Interviewer: The target is a DUF4279 domain-containing protein from Bacillales.

Target sequence: MSLASYIGCNVEIPLTDPDSNDVIVFGPCFSDESMLEIVQDYQFQTNYTYEVSTNWGIELVEWQNVKEKKEAKEKLLTLCKIMESYLEDGDYFELFSCWVGDEDKERVGELNLKINHFNIDELCIPERTLVRIEK

Starting nanobody, numbered sequentially rather than by an antibody scheme: QVQLVESGGGSVQAGGSLRLSCAASGVPSSMAAEGWFRQAPGKQREFVAAINLVSGRTYYADSVKGRFTITRDNAKNTMYLQMDSLKPEDTAVYYCNALVLESPWSARNYWGQGTQVTVSS

Co-folded model of the target and the binder:
């Protein structure tokens, strides 16, 4: 059972080489195109959907161990840095993490963030939360 | 407003068992998770166990896996921690915790007042 992370955005991003060892890739990765369509249809309002989970998705919760928290924080910060280069001021992207198979399930809630203007150490993002991250 | 009240703490000898309860009131539909944390004197608060209320998945700290079991009675809004094979290092104040997504701009953790668990050798 794996935790997947998906993003939605209104800019087209080049897909990452399948052999990449990057911390953040743009795929499909472990999900196929049908899962991306499901996430887009059920969770996102934007036009382009990518999976960004290579080995484990992005969840920030109190019940993670130190290593898990560090890895998830690095992934989110790296993702935000990359997306800042693609987005114009006032544009946004969406982030949704869920266990594989839960892509069409009801959200627990929604969060809004301003890119690079949040405290990564105080941030909580549980699975099945739609996060809007604005530039 | 979410309020959390722990009970069931006490003193036991090593190898014994205790069951903690956390009764929740004021629970909104946006409560995402509940958990148990503990704090020994002079140490930082540490994670013990959690349950995601949306998925039903449970999580445990490595130090308690196989000895502690978290459960929830959704009808009573009460979470439990069954603690078996207790060790002196389990001695701490145990806190229940709830994670609530109150609005798109506020994810918030609520904490109970704590219940003391003492394990003597």
């Amino acid at each position: 059972m794996s935790l997947a992370s998906y993003i939605g955005c209104n800019v087209e991003i080049p897909l990452t080489d399948p052999d990449s060892n990057d911390v953040i890739v743009f795929g499909p990765c472990f999900s196929d195109e049908s899962m991306l369509e499901i996430v887009q249809d059920y969770q996102f309002q934007t036009n382009y959907t990518y999976e960004v989970s290579t080995n484990w998705g992005i969840e920030l919760v109190e019940w993670q161990n130190v290593k898990e928290k560090k890895e998830a924080k690095e992934k989110l910060l790296t993702l935000c840095k990359i997306m800042e280069s693609y987005l114009e001021d006032g544009d946004y992207f969406e982030l949704f993490s869920c266990w594989v198979g839960d892509e069409d399930k009801e959200r627990v809630g929604e969060l809004n963030l301003k890119i690079n203007h949040f405290n990564i150490d105080e941030l909580c993002i549980p699975e099945r939360t739609l996060v809007r991250i604005e530039k | 407003q979410v309020q959390l009240v722990e009970s069931g703490g006490g003193s036991v000898q090593a190898g014994g068992s205790l069951r903690l309860s956390c009764a929740a009131s004021g629970v909104p539909s946006s409560m995402a998770a509940e958990g148990w944390f503990r704090q020994a004197p002079g140490k930082q608060r540490e994670f013990v166990a959690a349950i995601n209320l949306v998925s039903g998945r449970t999580y445990y700290a490595d130090s308690v896996k196989g000895r502690f079991t978290i459960t929830r009675d959704n009808a009573k809004n009460t979470m439990y921690l069954q603690m078996d094979s207790l060790k002196p290092e389990d001695t701490a104040v145990y806190y229940c915790n709830a994670l609530v997504l109150e609005s798109p701009w506020s994810a918030r953790n609520y904490w109970g007042q704590g219940t003391q668990v003492t394990v003597s050798s």

Designer: Every verdict on binding comes from a predicted interface, so structures and outcomes alike are computed, not measured.

Interviewer: The first nanobody mutant has arginine in place of Leu101 and tryptophan in place of both Ser106 and Ala107. What happens?

Designer: In CDR3, Leu101 rests on the target's Val108, Gly109 and Pro126. The other two graze target Leu111, with Ala107 also near Cys124. Predicted affinity falls sharply. No reliable pose emerges, though added charge and bulk may suit this largely nonpolar patch poorly.

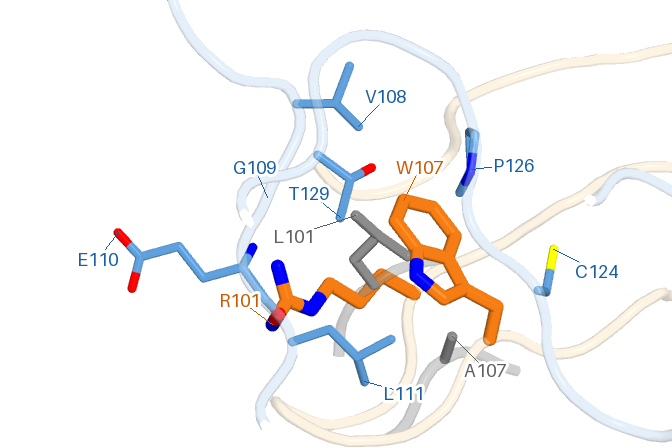
Arginine at binder position 101 and tryptophan at 107 are shown near target Val108, Leu111 and Pro126, with old side chains gray, new ones orange and target residues blue. Throughout, dashed lines are the polar contacts of just the one model drawn; some don't hold up in repeat predictions, and the text doesn't count them.

Interviewer: What about glutamine in place of Ala50 and tyrosine in place of Leu101?

Designer: Ala50, in CDR2, lies against target Trp63, while Leu101 covers the target's Val108 patch. The modelled interaction gets much weaker. The new contacts are uncertain, but glutamine may need more room than alanine leaves.

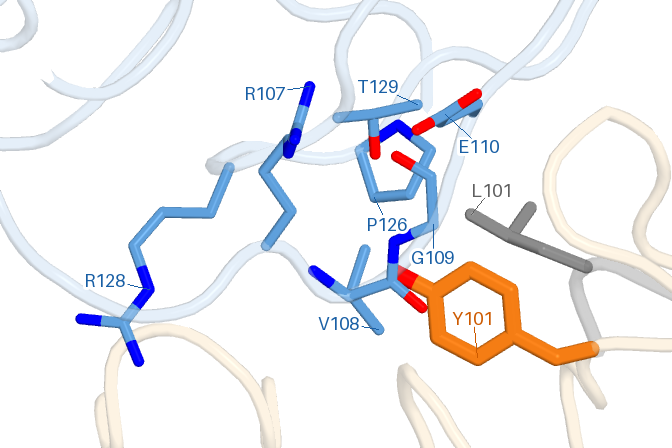
Tyrosine at binder position 101, overlaid on the parent's pose, appears with target Val108, Gly109 and Pro126.

Interviewer: And isoleucine in place of Ala33, methionine in place of Pro104 and aspartate in place of Ser106?

Designer: Ala33, in CDR1, touches target Trp63, Pro104 pairs backbones with target Asn112, and Ser106 skims target Leu111. This mutant underperforms badly in silico. Without a dependable structure, the three effects cannot be separated.

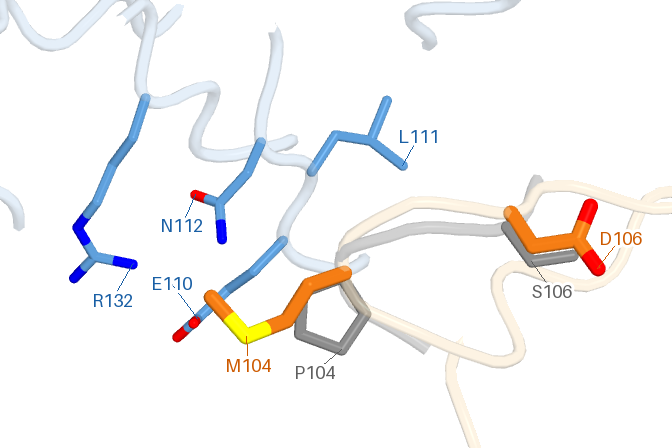
Methionine at binder position 104 and aspartate at 106 appear with target Leu111 and Asn112.

Interviewer: How about threonine in place of Val54, tryptophan in place of Tyr59 and tyrosine in place of Leu101?

Designer: Val54 in CDR2 shares target Val108 with Leu101, and Tyr59, also in CDR2, leans on target Trp63. Predicted binding is greatly reduced. Several packing residues change together, and no trustworthy pose shows which matters.

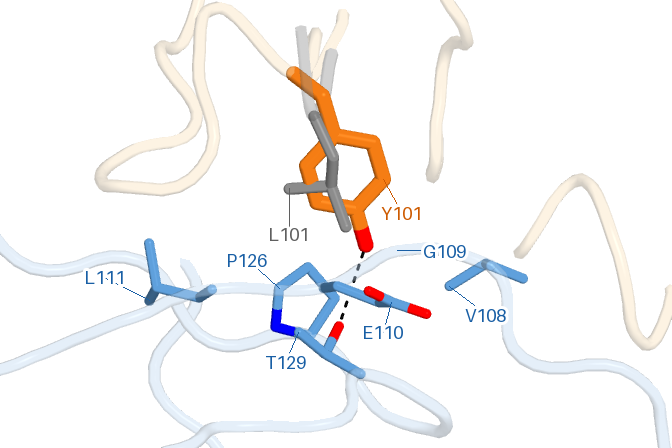
Tyrosine at binder position 101 is drawn with target Val108, Pro126 and Thr129.

Interviewer: What follows from leucine in place of Asn52 and lysine in place of Val54?

Designer: Asn52, in CDR2, hydrogen-bonds to target Glu127, and Val54 meets target Val108. Predicted affinity falls. The placement is uncertain, but leucine's side chain cannot form that hydrogen bond, which may contribute.

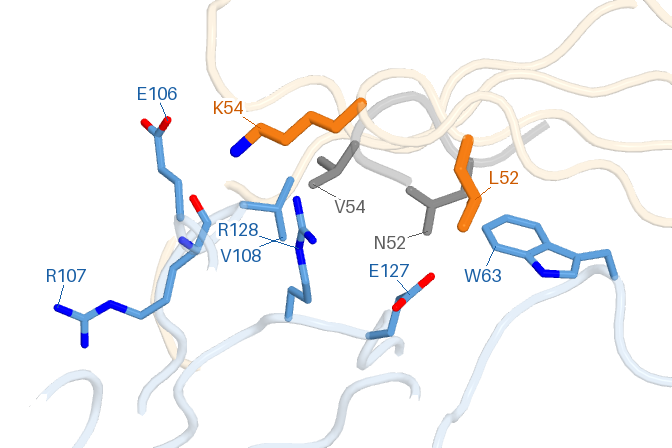
Leucine at binder position 52 and lysine at 54, overlaid on the parent's pose, appear with target Val108 and Glu127.

Interviewer: And tyrosine in place of Val54, with asparagine in place of Pro104?

Designer: The old residues contact the target's Val108 and Asn112, respectively. The result is a far weaker modelled interaction, with no settled pose to explain it.

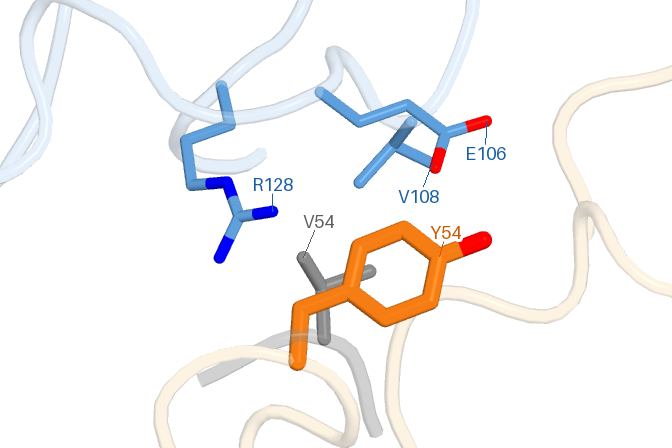
Tyrosine at binder position 54 is shown with target Glu106, Val108 and Arg128.

Interviewer: What of tyrosine in place of Ala32, tryptophan in place of Arg57 and glutamine in place of Pro104?

Designer: Ala32 in CDR1 touches target Val108, and Pro104 meets target Asn112. Arg57 in CDR2 lies along the target's Trp99 and forms salt bridges with its Asp102 and Glu127. Predicted affinity falls steeply. The geometry is unresolved, but losing a positive charge beside those acids is plausibly costly.

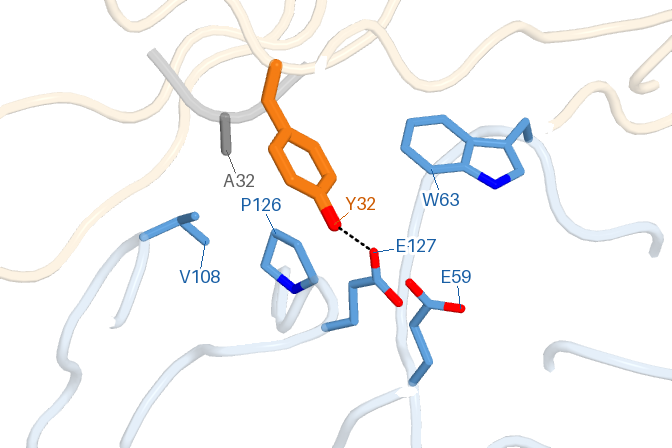
Tyrosine at binder position 32 appears with target Trp63, Val108 and Pro126.

Interviewer: Suppose tyrosine in place of Ala32 comes with valine in place of Asn52 and phenylalanine in place of Tyr59?

Designer: Those residues meet the target's Val108, Glu127 and Trp63, in that order. In silico, the mutant underperforms by a wide margin. It has no credible pose, so crowding at 32 and the loss of polar groups are only possible causes.

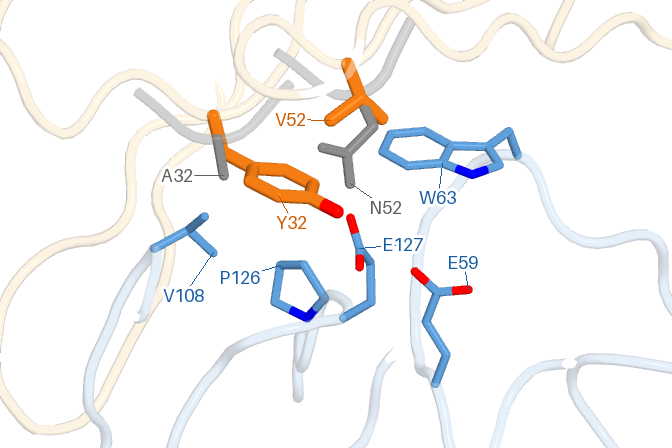
Tyrosine at binder position 32 and valine at 52 are drawn with target Trp63, Val108 and Glu127.

Interviewer: How does lysine in place of Ser55 fare with leucine in place of Ser106?

Designer: Ser55 in CDR2 hydrogen-bonds to target Glu127, while Ser106 hardly reaches target Leu111. Predicted binding is much reduced. Lysine near an acid sounds attractive, but the model finds no convincing arrangement, leaving the loss unexplained.

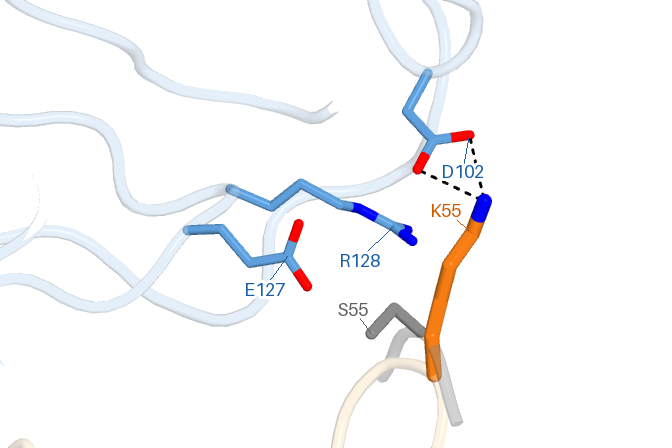
Lysine at binder position 55 appears with target Asp102, Glu127 and Arg128.

Interviewer: And methionine in place of Ala50, with isoleucine in place of Leu99?

Designer: Ala50 adjoins target Trp63, and Leu99 in CDR3 sits against target Cys124 and Pro126. The modelled interaction gets far weaker, and the pose is doubtful. Both replacements are nonpolar, so size or shape may be the difficulty.

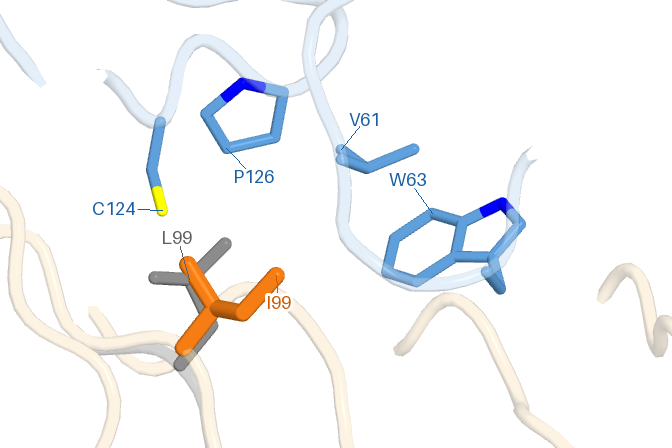
Isoleucine at binder position 99 is shown with target Trp63, Cys124 and Pro126.

Interviewer: What about threonine in place of Ser30 and isoleucine in place of Ala33?

Designer: Ser30 in CDR1 has no consistent partner, whereas Ala33 touches target Trp63. There is a large fall in predicted affinity. I suspect isoleucine crowds that ring, though no firm pose confirms it.

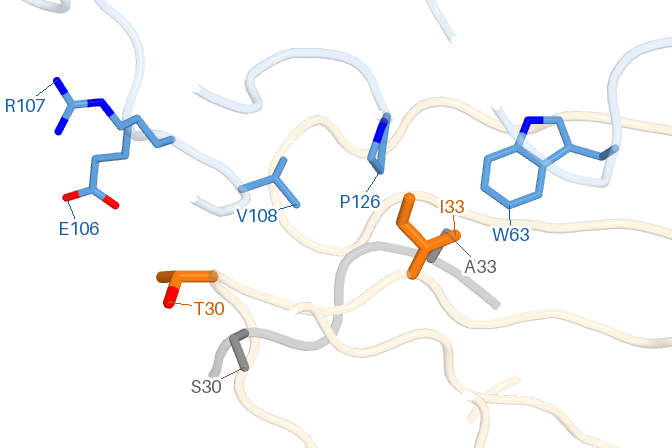
Threonine at binder position 30 and isoleucine at 33 appear with target Trp63, Glu106 and Val108.

Interviewer: And valine in place of Ala32, tyrosine in place of Leu101 and tryptophan in place of Pro104?

Designer: The first two contact target Val108, and Pro104 contacts target Asn112. Predicted binding is heavily reduced. All three side chains grow, but the structure is too uncertain to establish a clash. The parent sequence is still the starting one.

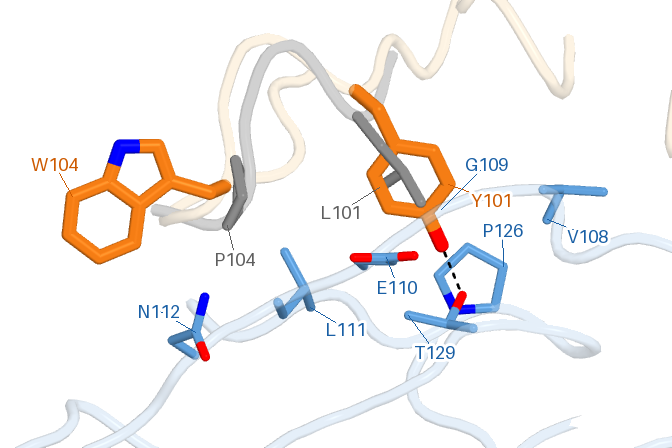
Tyrosine at binder position 101 and tryptophan at 104 are drawn with target Val108, Asn112 and Pro126.

Interviewer: What comes of arginine in place of Ser30 and phenylalanine in place of Leu101?

Designer: Ser30 lacks a steady contact, and Leu101 covers target Val108, Gly109 and Pro126. Predicted binding is improved, and both mutations enter the parent sequence. Arg30 forms a salt bridge with target Glu106 and hydrogen-bonds to the backbone of target Arg107. Phe101 keeps leucine's partners and adds target Thr129, although binder Ala32 loses its packing against target Val108. The charge pairing, the broader ring or both could account for the gain.

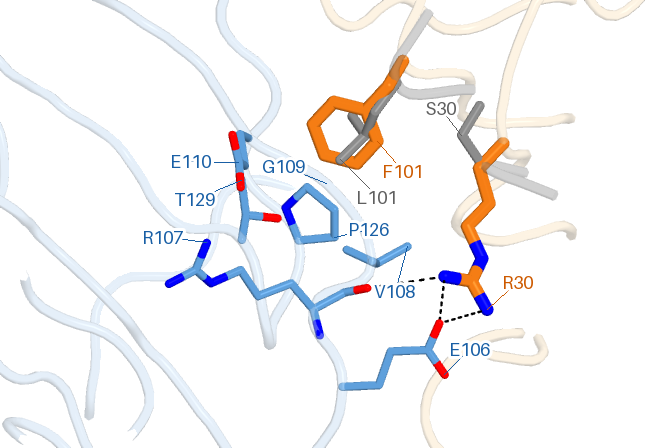
Arginine at binder position 30 and phenylalanine at 101 appear with target Glu106, Arg107, Pro126 and Thr129.

Interviewer: How about serine in place of Ala33, alanine in place of Arg57 and lysine in place of Phe101?

Designer: Ala33 meets target Trp63, and Phe101 covers the target's Val108 patch. Arg57 engages the target's Trp99, Asp102 and Glu127, despite lying near its Arg128. The modelled interaction becomes much weaker. No clear pose remains, but giving up both salt bridges and nonpolar packing is a likely reason.

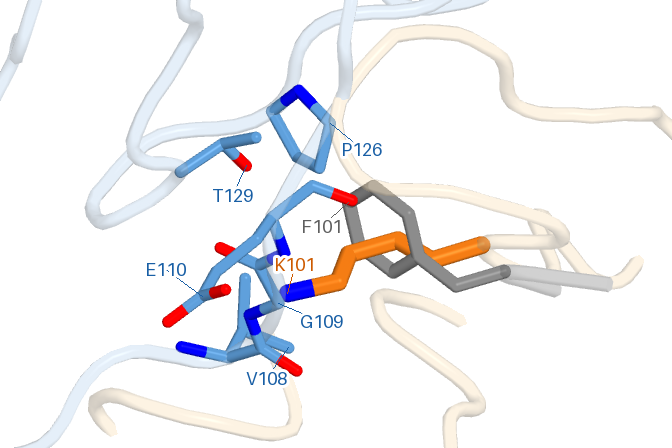
Lysine at binder position 101, overlaid on the parent's pose, is shown with target Val108, Pro126 and Thr129.

Interviewer: And isoleucine in place of Leu99, with aspartate in place of Asn109?

Designer: Leu99 rests on target Cys124 and Pro126, while Asn109 in CDR3 brushes target Glu62 and Cys124. The mutant underperforms in silico. Ile99 contacts target Trp63 instead, and Asp109 sits near the negative charge of target Glu62. Lost packing or repulsion may outweigh a hydrogen bond gained between the backbone of binder Pro104 and target Asn112.

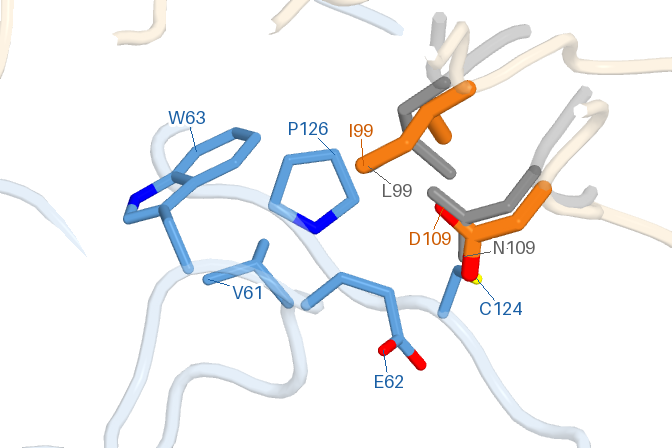
Isoleucine at binder position 99 and aspartate at 109 appear with target Glu62, Trp63, Cys124 and Pro126.

Interviewer: What happens with glutamate in place of Asn52 and threonine in place of Pro104?

Designer: In the current parent sequence, Asn52 only grazes target Glu127, and Pro104 pairs backbones with target Asn112. Predicted affinity rises sharply, and both mutations are kept. Thr104 preserves the pairing and adds hydrogen bonds to that asparagine through its backbone and side chain. Unlike proline, threonine has a backbone NH and a hydroxyl, which may explain the gain. Glu52 lies against target Trp63 and Glu127, yet brings its charge close to the target's acidic Glu59 and Glu127. Its contribution is unclear, and neither mutation can take sole credit.

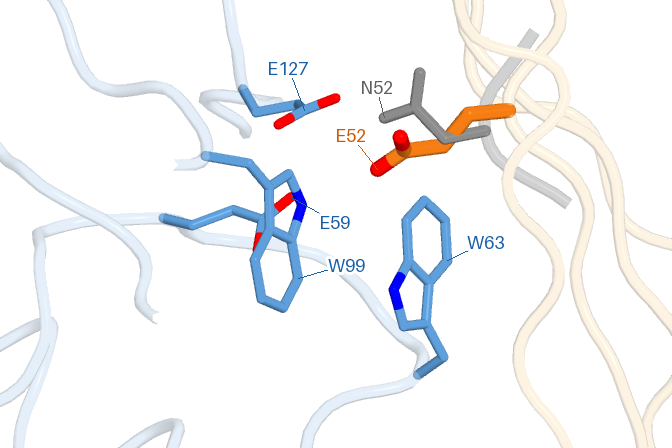
Glutamate at binder position 52 is drawn with target Glu59, Trp63 and Glu127.

Interviewer: What of leucine in place of Val54, alanine in place of Ser55 and tyrosine in place of Trp105?

Designer: Val54 contacts target Val108. Ser55 now just skims target Glu127 and Arg128, as Trp105 in CDR3 does target Leu111 and Asn112. The modelled interaction gets stronger, so all three join the parent sequence. Leu54 spans target Glu106, Val108 and Arg128, Ala55 grazes that arginine, and Tyr105 settles against target Asn112. Leucine's longer reach and tyrosine's smaller ring may give a closer fit.

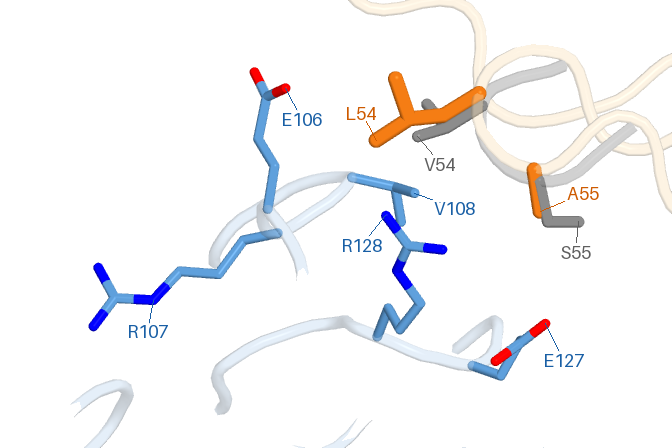
Leucine at binder position 54 and alanine at 55 appear with target Glu106, Val108 and Arg128.

Interviewer: And tyrosine in place of Phe101, arginine in place of Thr104 and phenylalanine in place of Tyr105?

Designer: Phe101 now covers target Val108, Gly109, Leu111, Pro126 and Thr129, while the other two engage target Asn112. Predicted binding is reduced. Tyr101 gains a hydrogen bond to target Thr129 but loses contact with Leu111. At target Asn112, Arg104 retains only the backbone pairing, and Phe105 still packs. Binder Ala32 picks up target Pro126, but the lost contacts probably outweigh the additions.

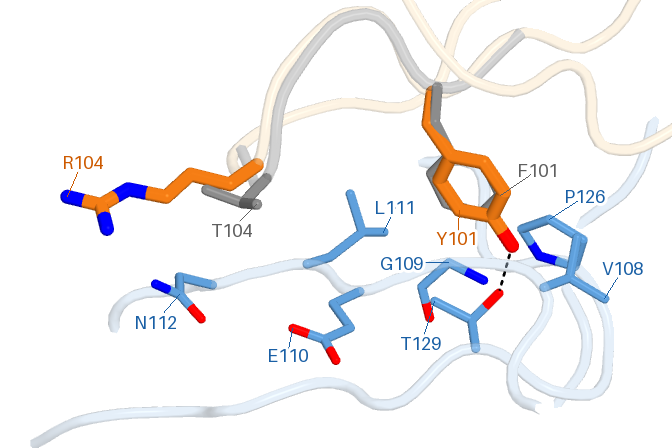
Tyrosine at binder position 101 and arginine at 104 are shown with target Leu111, Asn112 and Thr129.

Interviewer: Which design comes out best overall?

Designer: The one carrying Arg30, Glu52, Leu54, Ala55, Phe101, Thr104 and Tyr105. It far outperforms the start in silico and has a confidently predicted interface.

Its sequence: QVQLVESGGGSVQAGGSLRLSCAASGVPSRMAAEGWFRQAPGKQREFVAAIELLAGRTYYADSVKGRFTITRDNAKNTMYLQMDSLKPEDTAVYYCNALVFESTYSARNYWGQGTQVTVSS

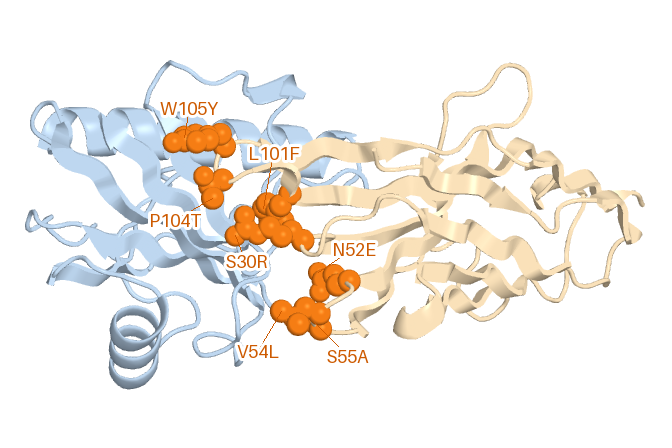
The whole final complex shows the target in pale blue and the binder in pale orange, with side chains that differ from the start as orange spheres.

Interviewer: What does this target want from a binder?

Designer: The predictions favor nonpolar cover around the target's Val108 and Pro126, supplied by leucines at binder positions 54 and 99 and phenylalanine at 101. At target Asn112, they favor threonine at 104 for hydrogen bonding, with tyrosine packing at 105. Target Trp63 is met by the binder's small Ala33 and Ala50 and aromatic Phe47 and Tyr59, and target Glu62 by binder Phe37, Asn109 and Trp111. Binder Arg57 supplies positive charge for target Asp102 and Glu127. The case for binder Arg30 and Glu52 is less certain, since the former's salt bridge is absent from the final interface and the latter sits near like charges.

The predictions argue against enlarging binder residues 32, 33 or 50, removing Arg57, or placing isoleucine at 99, a positive charge or tyrosine at 101, or aspartate at 109. Every mutant combines mutations, so each of these preferences remains an inference.